# Minibinder mutations against a Flavobacterium EFG/EF2 domain protein

The target is a translation elongation factor EFG/EF2 domain-containing protein from Flavobacterium, possibly a single domain of it.

Target sequence: MEFLLHRVVLNPSSYKELIQAFADFEFSEESYYCEGKIKQQSSGYCKYGEVKIIVENKRDWGGAKKISWEVSDEEIPIEYLDVIATTIKAIVSDSKNSFKFRIVGGSYHVVDSHKLSFEMATFRAISNLVGLDTTKV

Starting binder: QKLKSAFDFYEIRLFVLEQLLKRIKDKKDRKAAARRYKALKKYAKTMGDKGADAFFKLLNDPKFRKYSREYERLERKYPKLFRKLYREFLKRQ

All structures and binding effects below, however plausible, are computed rather than measured.

## Trial 1: I12D/L59N

I12D/L59N is predicted to be tolerated, without gain, so the starting binder remains the parent sequence, the best design so far. Binder D12 keeps the isoleucine's contact with target L81 but brings a negative charge near target D82. In binder helix 3, N59 rests against target L5 as leucine does. The binder shifts, which may help it absorb the repulsion.

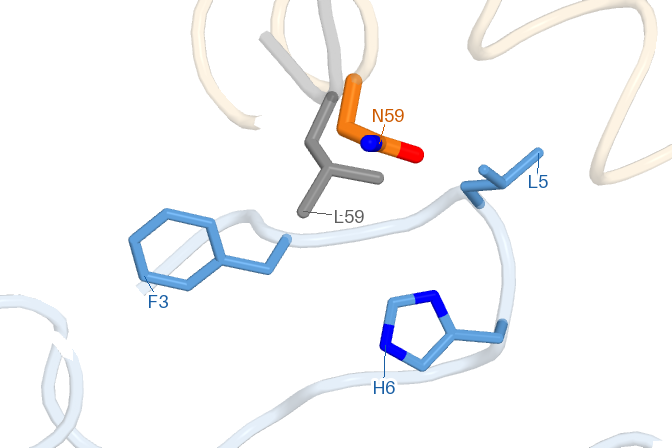
L59N near target F3, L5 and H6, with the old side chain gray, the new one orange and target residues blue. In every panel, a dashed line is a polar contact in that particular model; the text goes by what most predictions agree on, which may be fewer bonds.

## Trial 2: F9K/E75Q

F9K/E75Q comes out level in the prediction and is not kept. Binder loop residue F9 nestles among target K65, I67, I88, K89 and F101, whereas lysine, in a shifted pose, reaches K89 and S93. At position 75 in helix 4, a salt bridge to target K115 becomes a hydrogen bond. New contacts, including a bridge from binder R83 to target D73, may compensate.

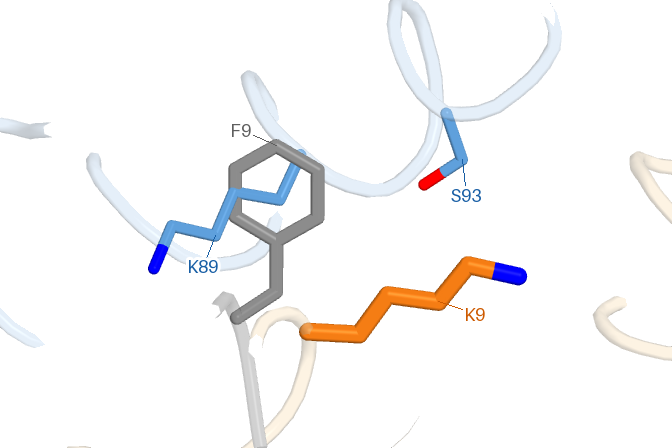
F9K beside target K89 and S93, with the old binder overlaid on the new pose.

## Trial 3: A6L

A6L leaves predicted binding about unchanged and is dropped. Both side chains at this loop position lean on target K66, so the extra bulk finds no new partner.

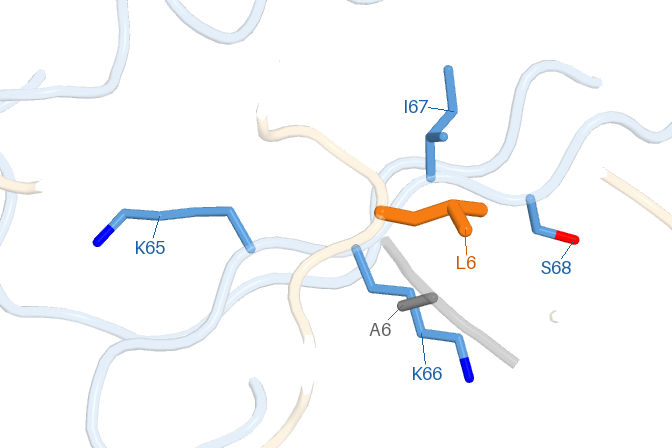
A6L along target K65 to S68, with the old binder overlaid on the new pose.

## Trial 4: E72Q

E72Q is expected neither to help nor to hurt, and the parent sequence stands. Neither residue at this helix 4 position has a lasting target contact, which probably explains why the charge is dispensable.

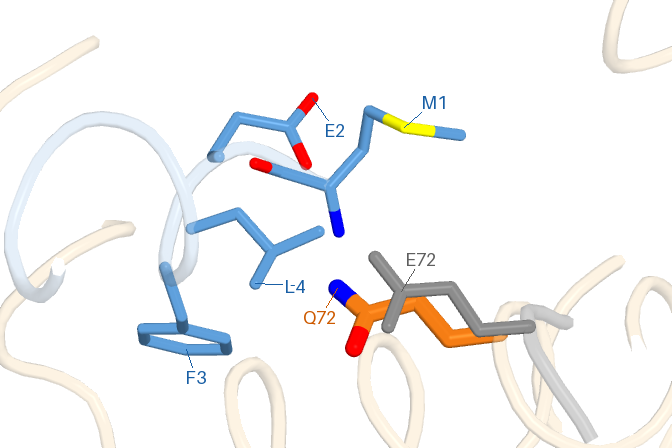
E72Q with target M1, E2, F3 and L4.

## Trial 5: F9G/L59M

The prediction has F9G/L59M even with the parent sequence, which stays. Glycine gives up the ring's packing and only grazes target I67, A85 and T86, while position 59 trades target L5 for V8. A new salt bridge from binder D8 to target K89 may offset the loss.

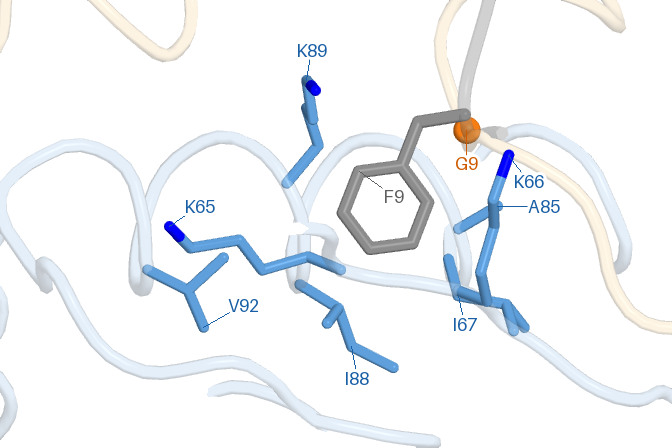
F9G amid target residues including I67, A85, I88 and K89.

## Trial 6: R13Q

The R13Q variant is predicted to bind more tightly and becomes the parent sequence. In helix 1, arginine touches target F3 and forms a salt bridge with target D82; glutamine simply hydrogen-bonds to D82. The shorter side chain may allow a better overall fit, since the binder resettles, bringing its F9 against target S93, I12 against target D82 and F56 against target K16.

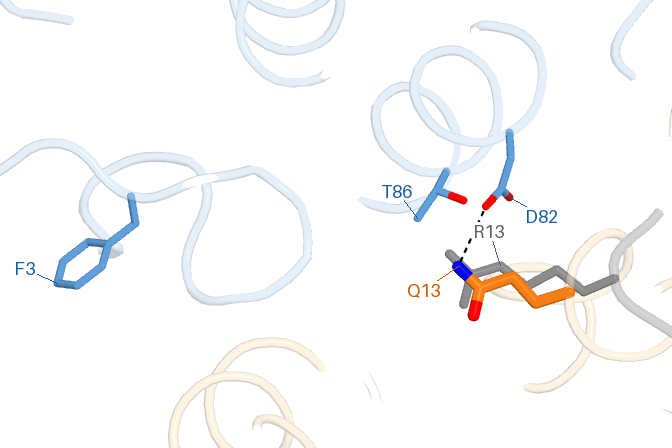
R13Q with target F3, D82 and T86.

## Trial 7: F9S

F9S is predicted to be tolerated but is not adopted. In the current pose, binder F9 lies against target K89, A90 and S93, away from the hydrophobic I67 and F101. Serine exchanges this packing for a backbone hydrogen bond with target T86, apparently an even trade.

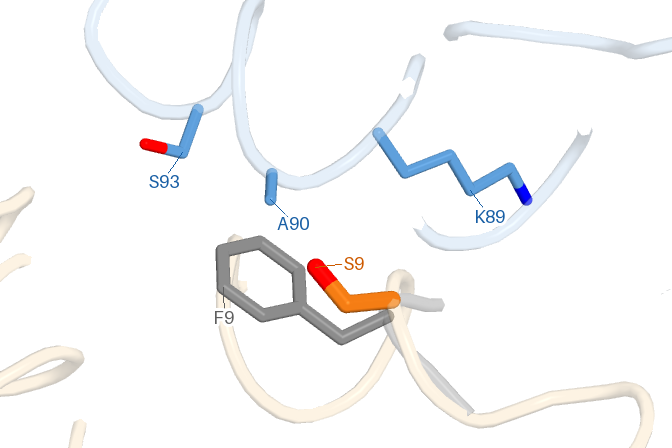
F9S with target K89, A90 and S93.

## Trial 8: G51S

G51S makes little predicted difference and is set aside. The loop glycine only brushes target S93 and D94, and serine holds no consistent contact, so little seems to be lost.

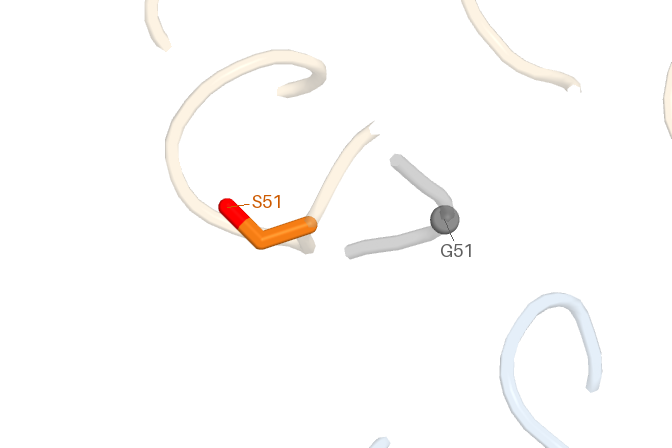
G51S with the old binder overlaid on the new pose and no target residue near enough to draw.

## Trial 9: R65Y

With R65Y, predicted binding holds steady, and the parent sequence is unchanged. Tyrosine in helix 4 settles against target F3, which arginine only skims, but the aromatic contact brings no evident benefit.

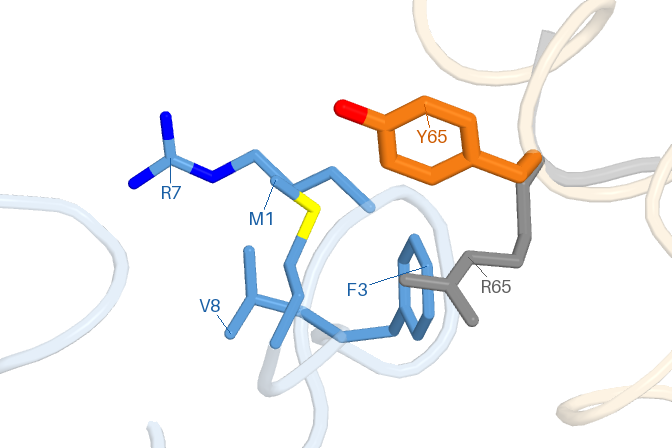
R65Y with target M1, F3, R7 and V8.

## Trial 10: E72S

E72S is predicted to be neutral and is not kept. Binder E72 now rests on target H6, while the shorter serine scarcely reaches target E2 and H6. The histidine contact appears to contribute little.

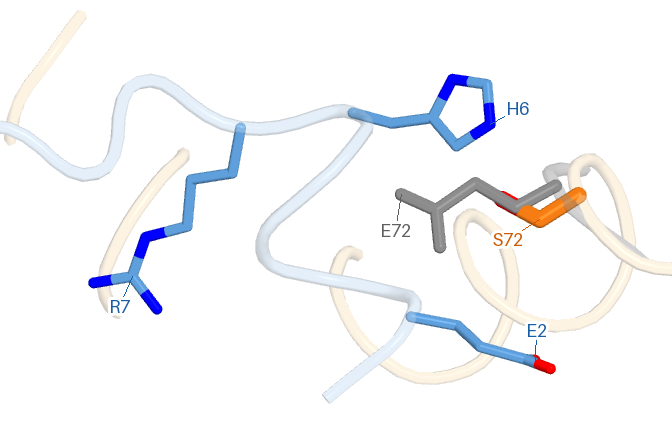
E72S with target E2, H6 and R7.

## Trial 11: A52K/E72H

A52K/E72H comes out far behind in the prediction and is rejected. In helix 3, binder A52 sits against target I19 and makes a backbone hydrogen bond to target D94; lysine loses both. Binder H72 gives up target H6 and just grazes target K115. The pose moves, breaking links from binder D8 and E11 to target K89. Since position 72 tolerates other mutations, a lysine too long for its site is the likelier cause, though neither mutation is tested alone.

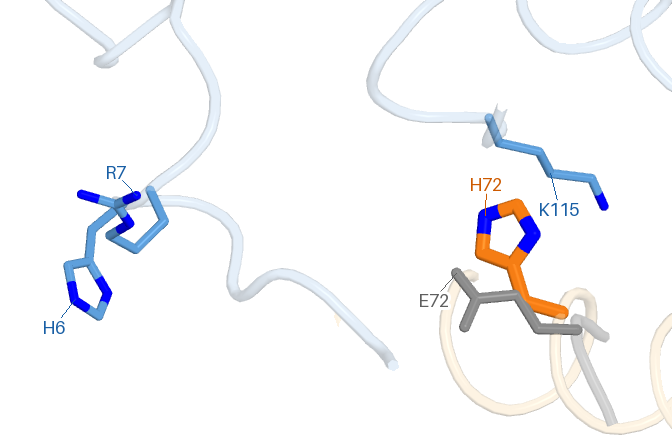
E72H with target H6, R7 and K115.

## Trial 12: E72D

E72D ties with the parent sequence in the prediction and is dropped. Aspartate swaps contact with target H6 for salt bridges to target R7 and K115. Charge pairs must repay the cost of shedding water, which may cancel their benefit here.

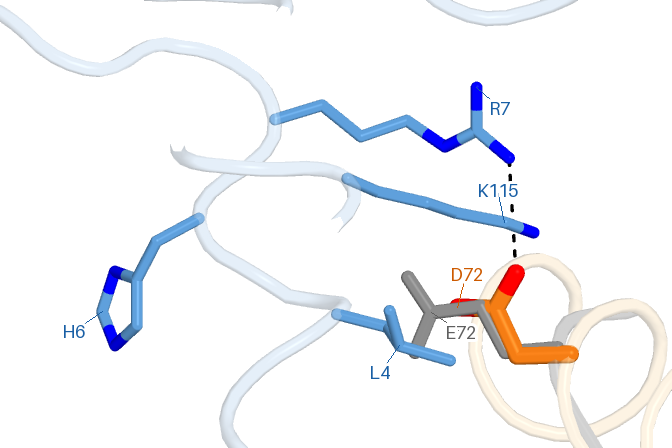
E72D with target L4, H6, R7 and K115.

## Trial 13: R65K

R65K is expected to have little effect and is not carried forward. Lysine retains the charge and meets target F3 more fully than arginine. As with tyrosine, that contact seems to add little.

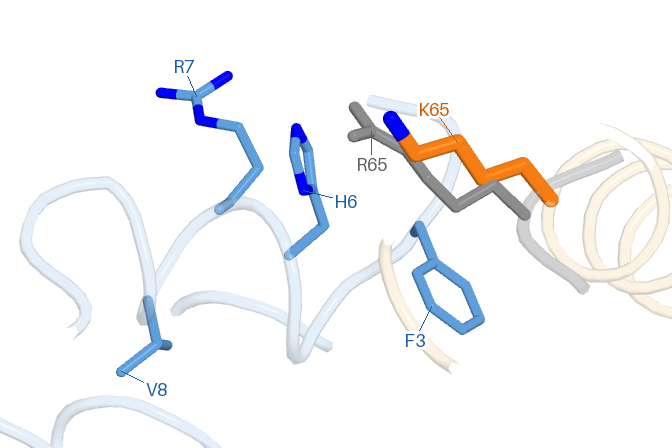
R65K with target F3, H6, R7 and V8.

## Trial 14: R65S/E75D

R65S/E75D is expected to hurt and is discarded. Binder S65 replaces a faint contact with target F3 by a hydrogen bond to target E2, and binder D75 preserves the salt bridge to target K115. The pose shifts as both helix 4 side chains shorten, but the contacts do not explain the decline.

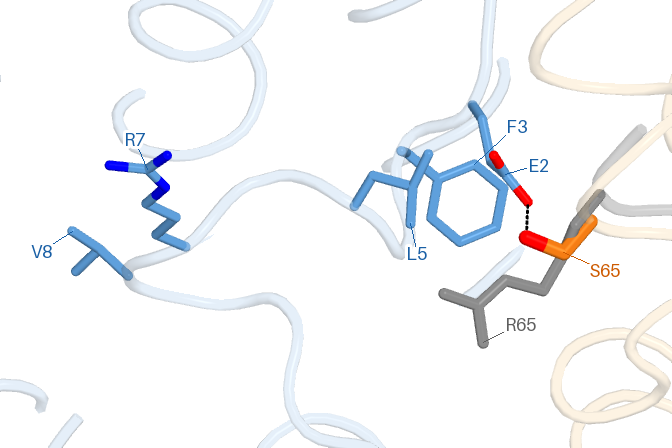
R65S with target E2, F3, L5, R7 and V8.

## Trial 15: I12P

I12P is predicted to be advantageous and joins R13Q in the parent sequence. Proline in helix 1 stays against target L81 but releases target D82. In the shifted pose, binder F7 regains its backbone pairing and packing with target I67, and binder A6 returns to target K66, while binder D8 and E11 let go of target K89. Proline's rigidity may steer the preceding loop toward the target strand.

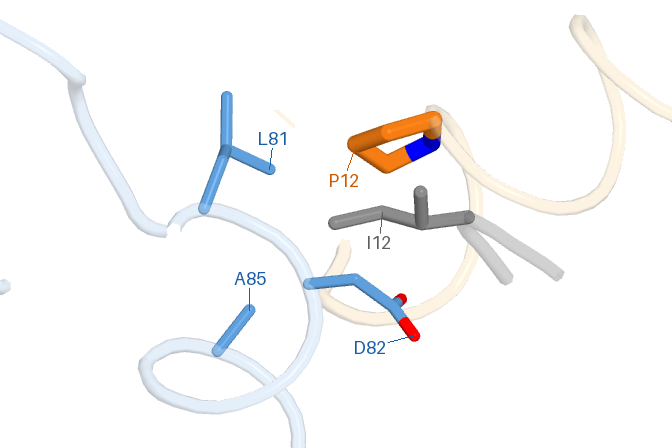
I12P with target L81, D82 and A85.

## Trial 16: A52S/Y86R

A52S/Y86R comes out ahead in the prediction, and both mutations enter the parent sequence. Binder S52 preserves alanine's contacts with target I19 and D94 and adds a hydrogen bond to D94. In helix 5, R86 still lies on target I78 but forms a salt bridge with target D82, which tyrosine merely touches. Target D82 also exchanges a hydrogen bond from binder Q13 for one from binder Y71, and binder K4 reaches target E70 and K100. Each mutation gives a target acid a suitable partner, so either or both may be responsible.

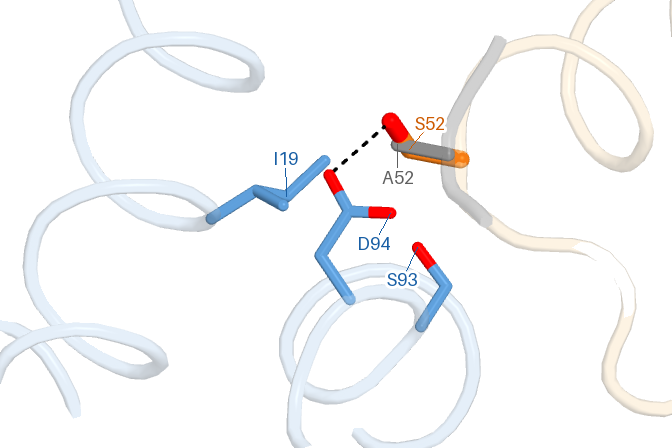
A52S with target I19, S93 and D94.

## Trial 17: F9V/G51N

F9V/G51N is predicted to be severely damaging and is rejected. Binder F9 by now fills a pocket formed by target K65, I67, A85, I88, K89, V92 and F101; valine reaches only K89 and A90. Binder N51 hydrogen-bonds with target S93 and D94, which glycine only brushes, but the pose changes and binder K4 and A6 lose target contacts. Lost ring packing, lost glycine flexibility or both could be responsible. Earlier parent sequences tolerate mutations at both positions, so the cost probably depends on the background or on these particular replacements.

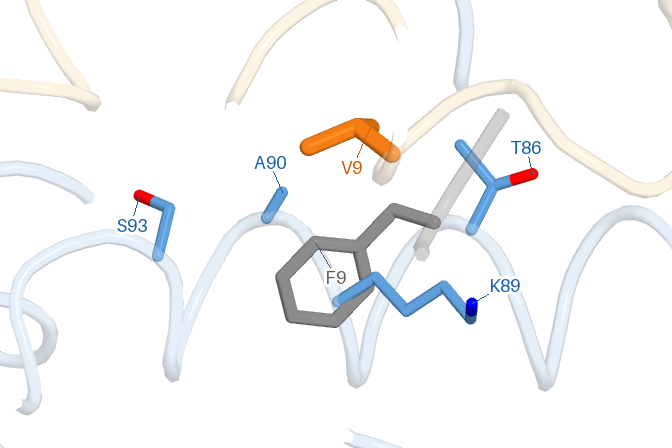
F9V near target T86, K89, A90 and S93, with the old binder overlaid on the new pose.

## Trial 18: L59K/R86I

The L59K/R86I variant is predicted to bind more weakly, so the parent sequence stays. Binder L59 lies against target F3, whereas lysine only skims target L4. Binder I86 keeps contact with target I78 but cannot pair with target D82. A hydrophobic contact and a salt bridge disappear together, and either loss could account for the decline.

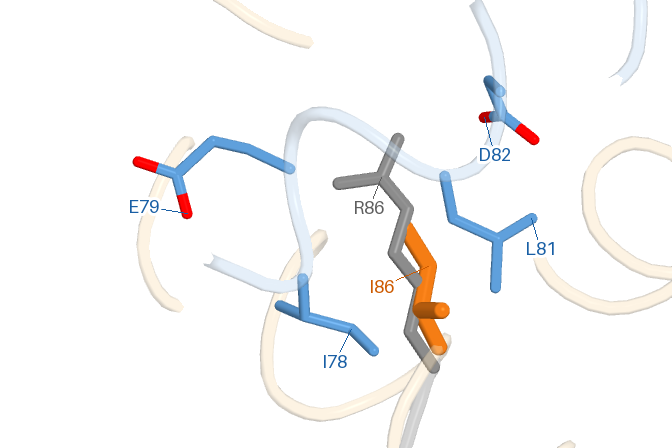
R86I with target I78, E79, L81 and D82.

## The final design and what the target wants

The best design carries I12P/R13Q/A52S/Y86R and comes out far ahead of the start in the prediction, with a confidently modelled interface.

Final binder: QKLKSAFDFYEPQLFVLEQLLKRIKDKKDRKAAARRYKALKKYAKTMGDKGSDAFFKLLNDPKFRKYSREYERLERKYPKLFRKLRREFLKRQ

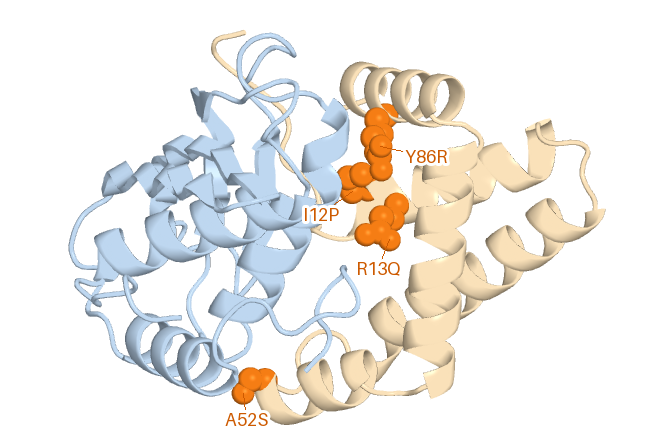
The final complex, with the target pale blue, the binder pale orange and side chains that differ from the start as orange spheres.

The predictions favor a binder loop laid along the target strand, with F7 pairing its backbone with target I67 and F9 filling the neighboring hydrophobic pocket, although that ring is replaceable in earlier designs. Just beyond, they prefer proline at binder position 12, against target L81, and glutamine over arginine at 13.

In binder helix 3, they favor a small residue at 52, such as a serine that can hydrogen-bond to target D94. Nearby, binder F55 covers target K89 and A90, and binder F56 covers target Y15 and I19, though neither is tested by mutation. In helix 5, the favored design has arginine at 86, whose aliphatic stem suits target I78 and whose charge suits target D82, alongside a hydrophobic L90 on target W69, I78 and L81.

Single mutations at binder positions 65 and 72 bring no predicted gain, even when they add contacts. The combinations to avoid are A52K/E72H and F9V/G51N above all, followed by R65S/E75D and L59K/R86I, with each predicted penalty established only for the pair.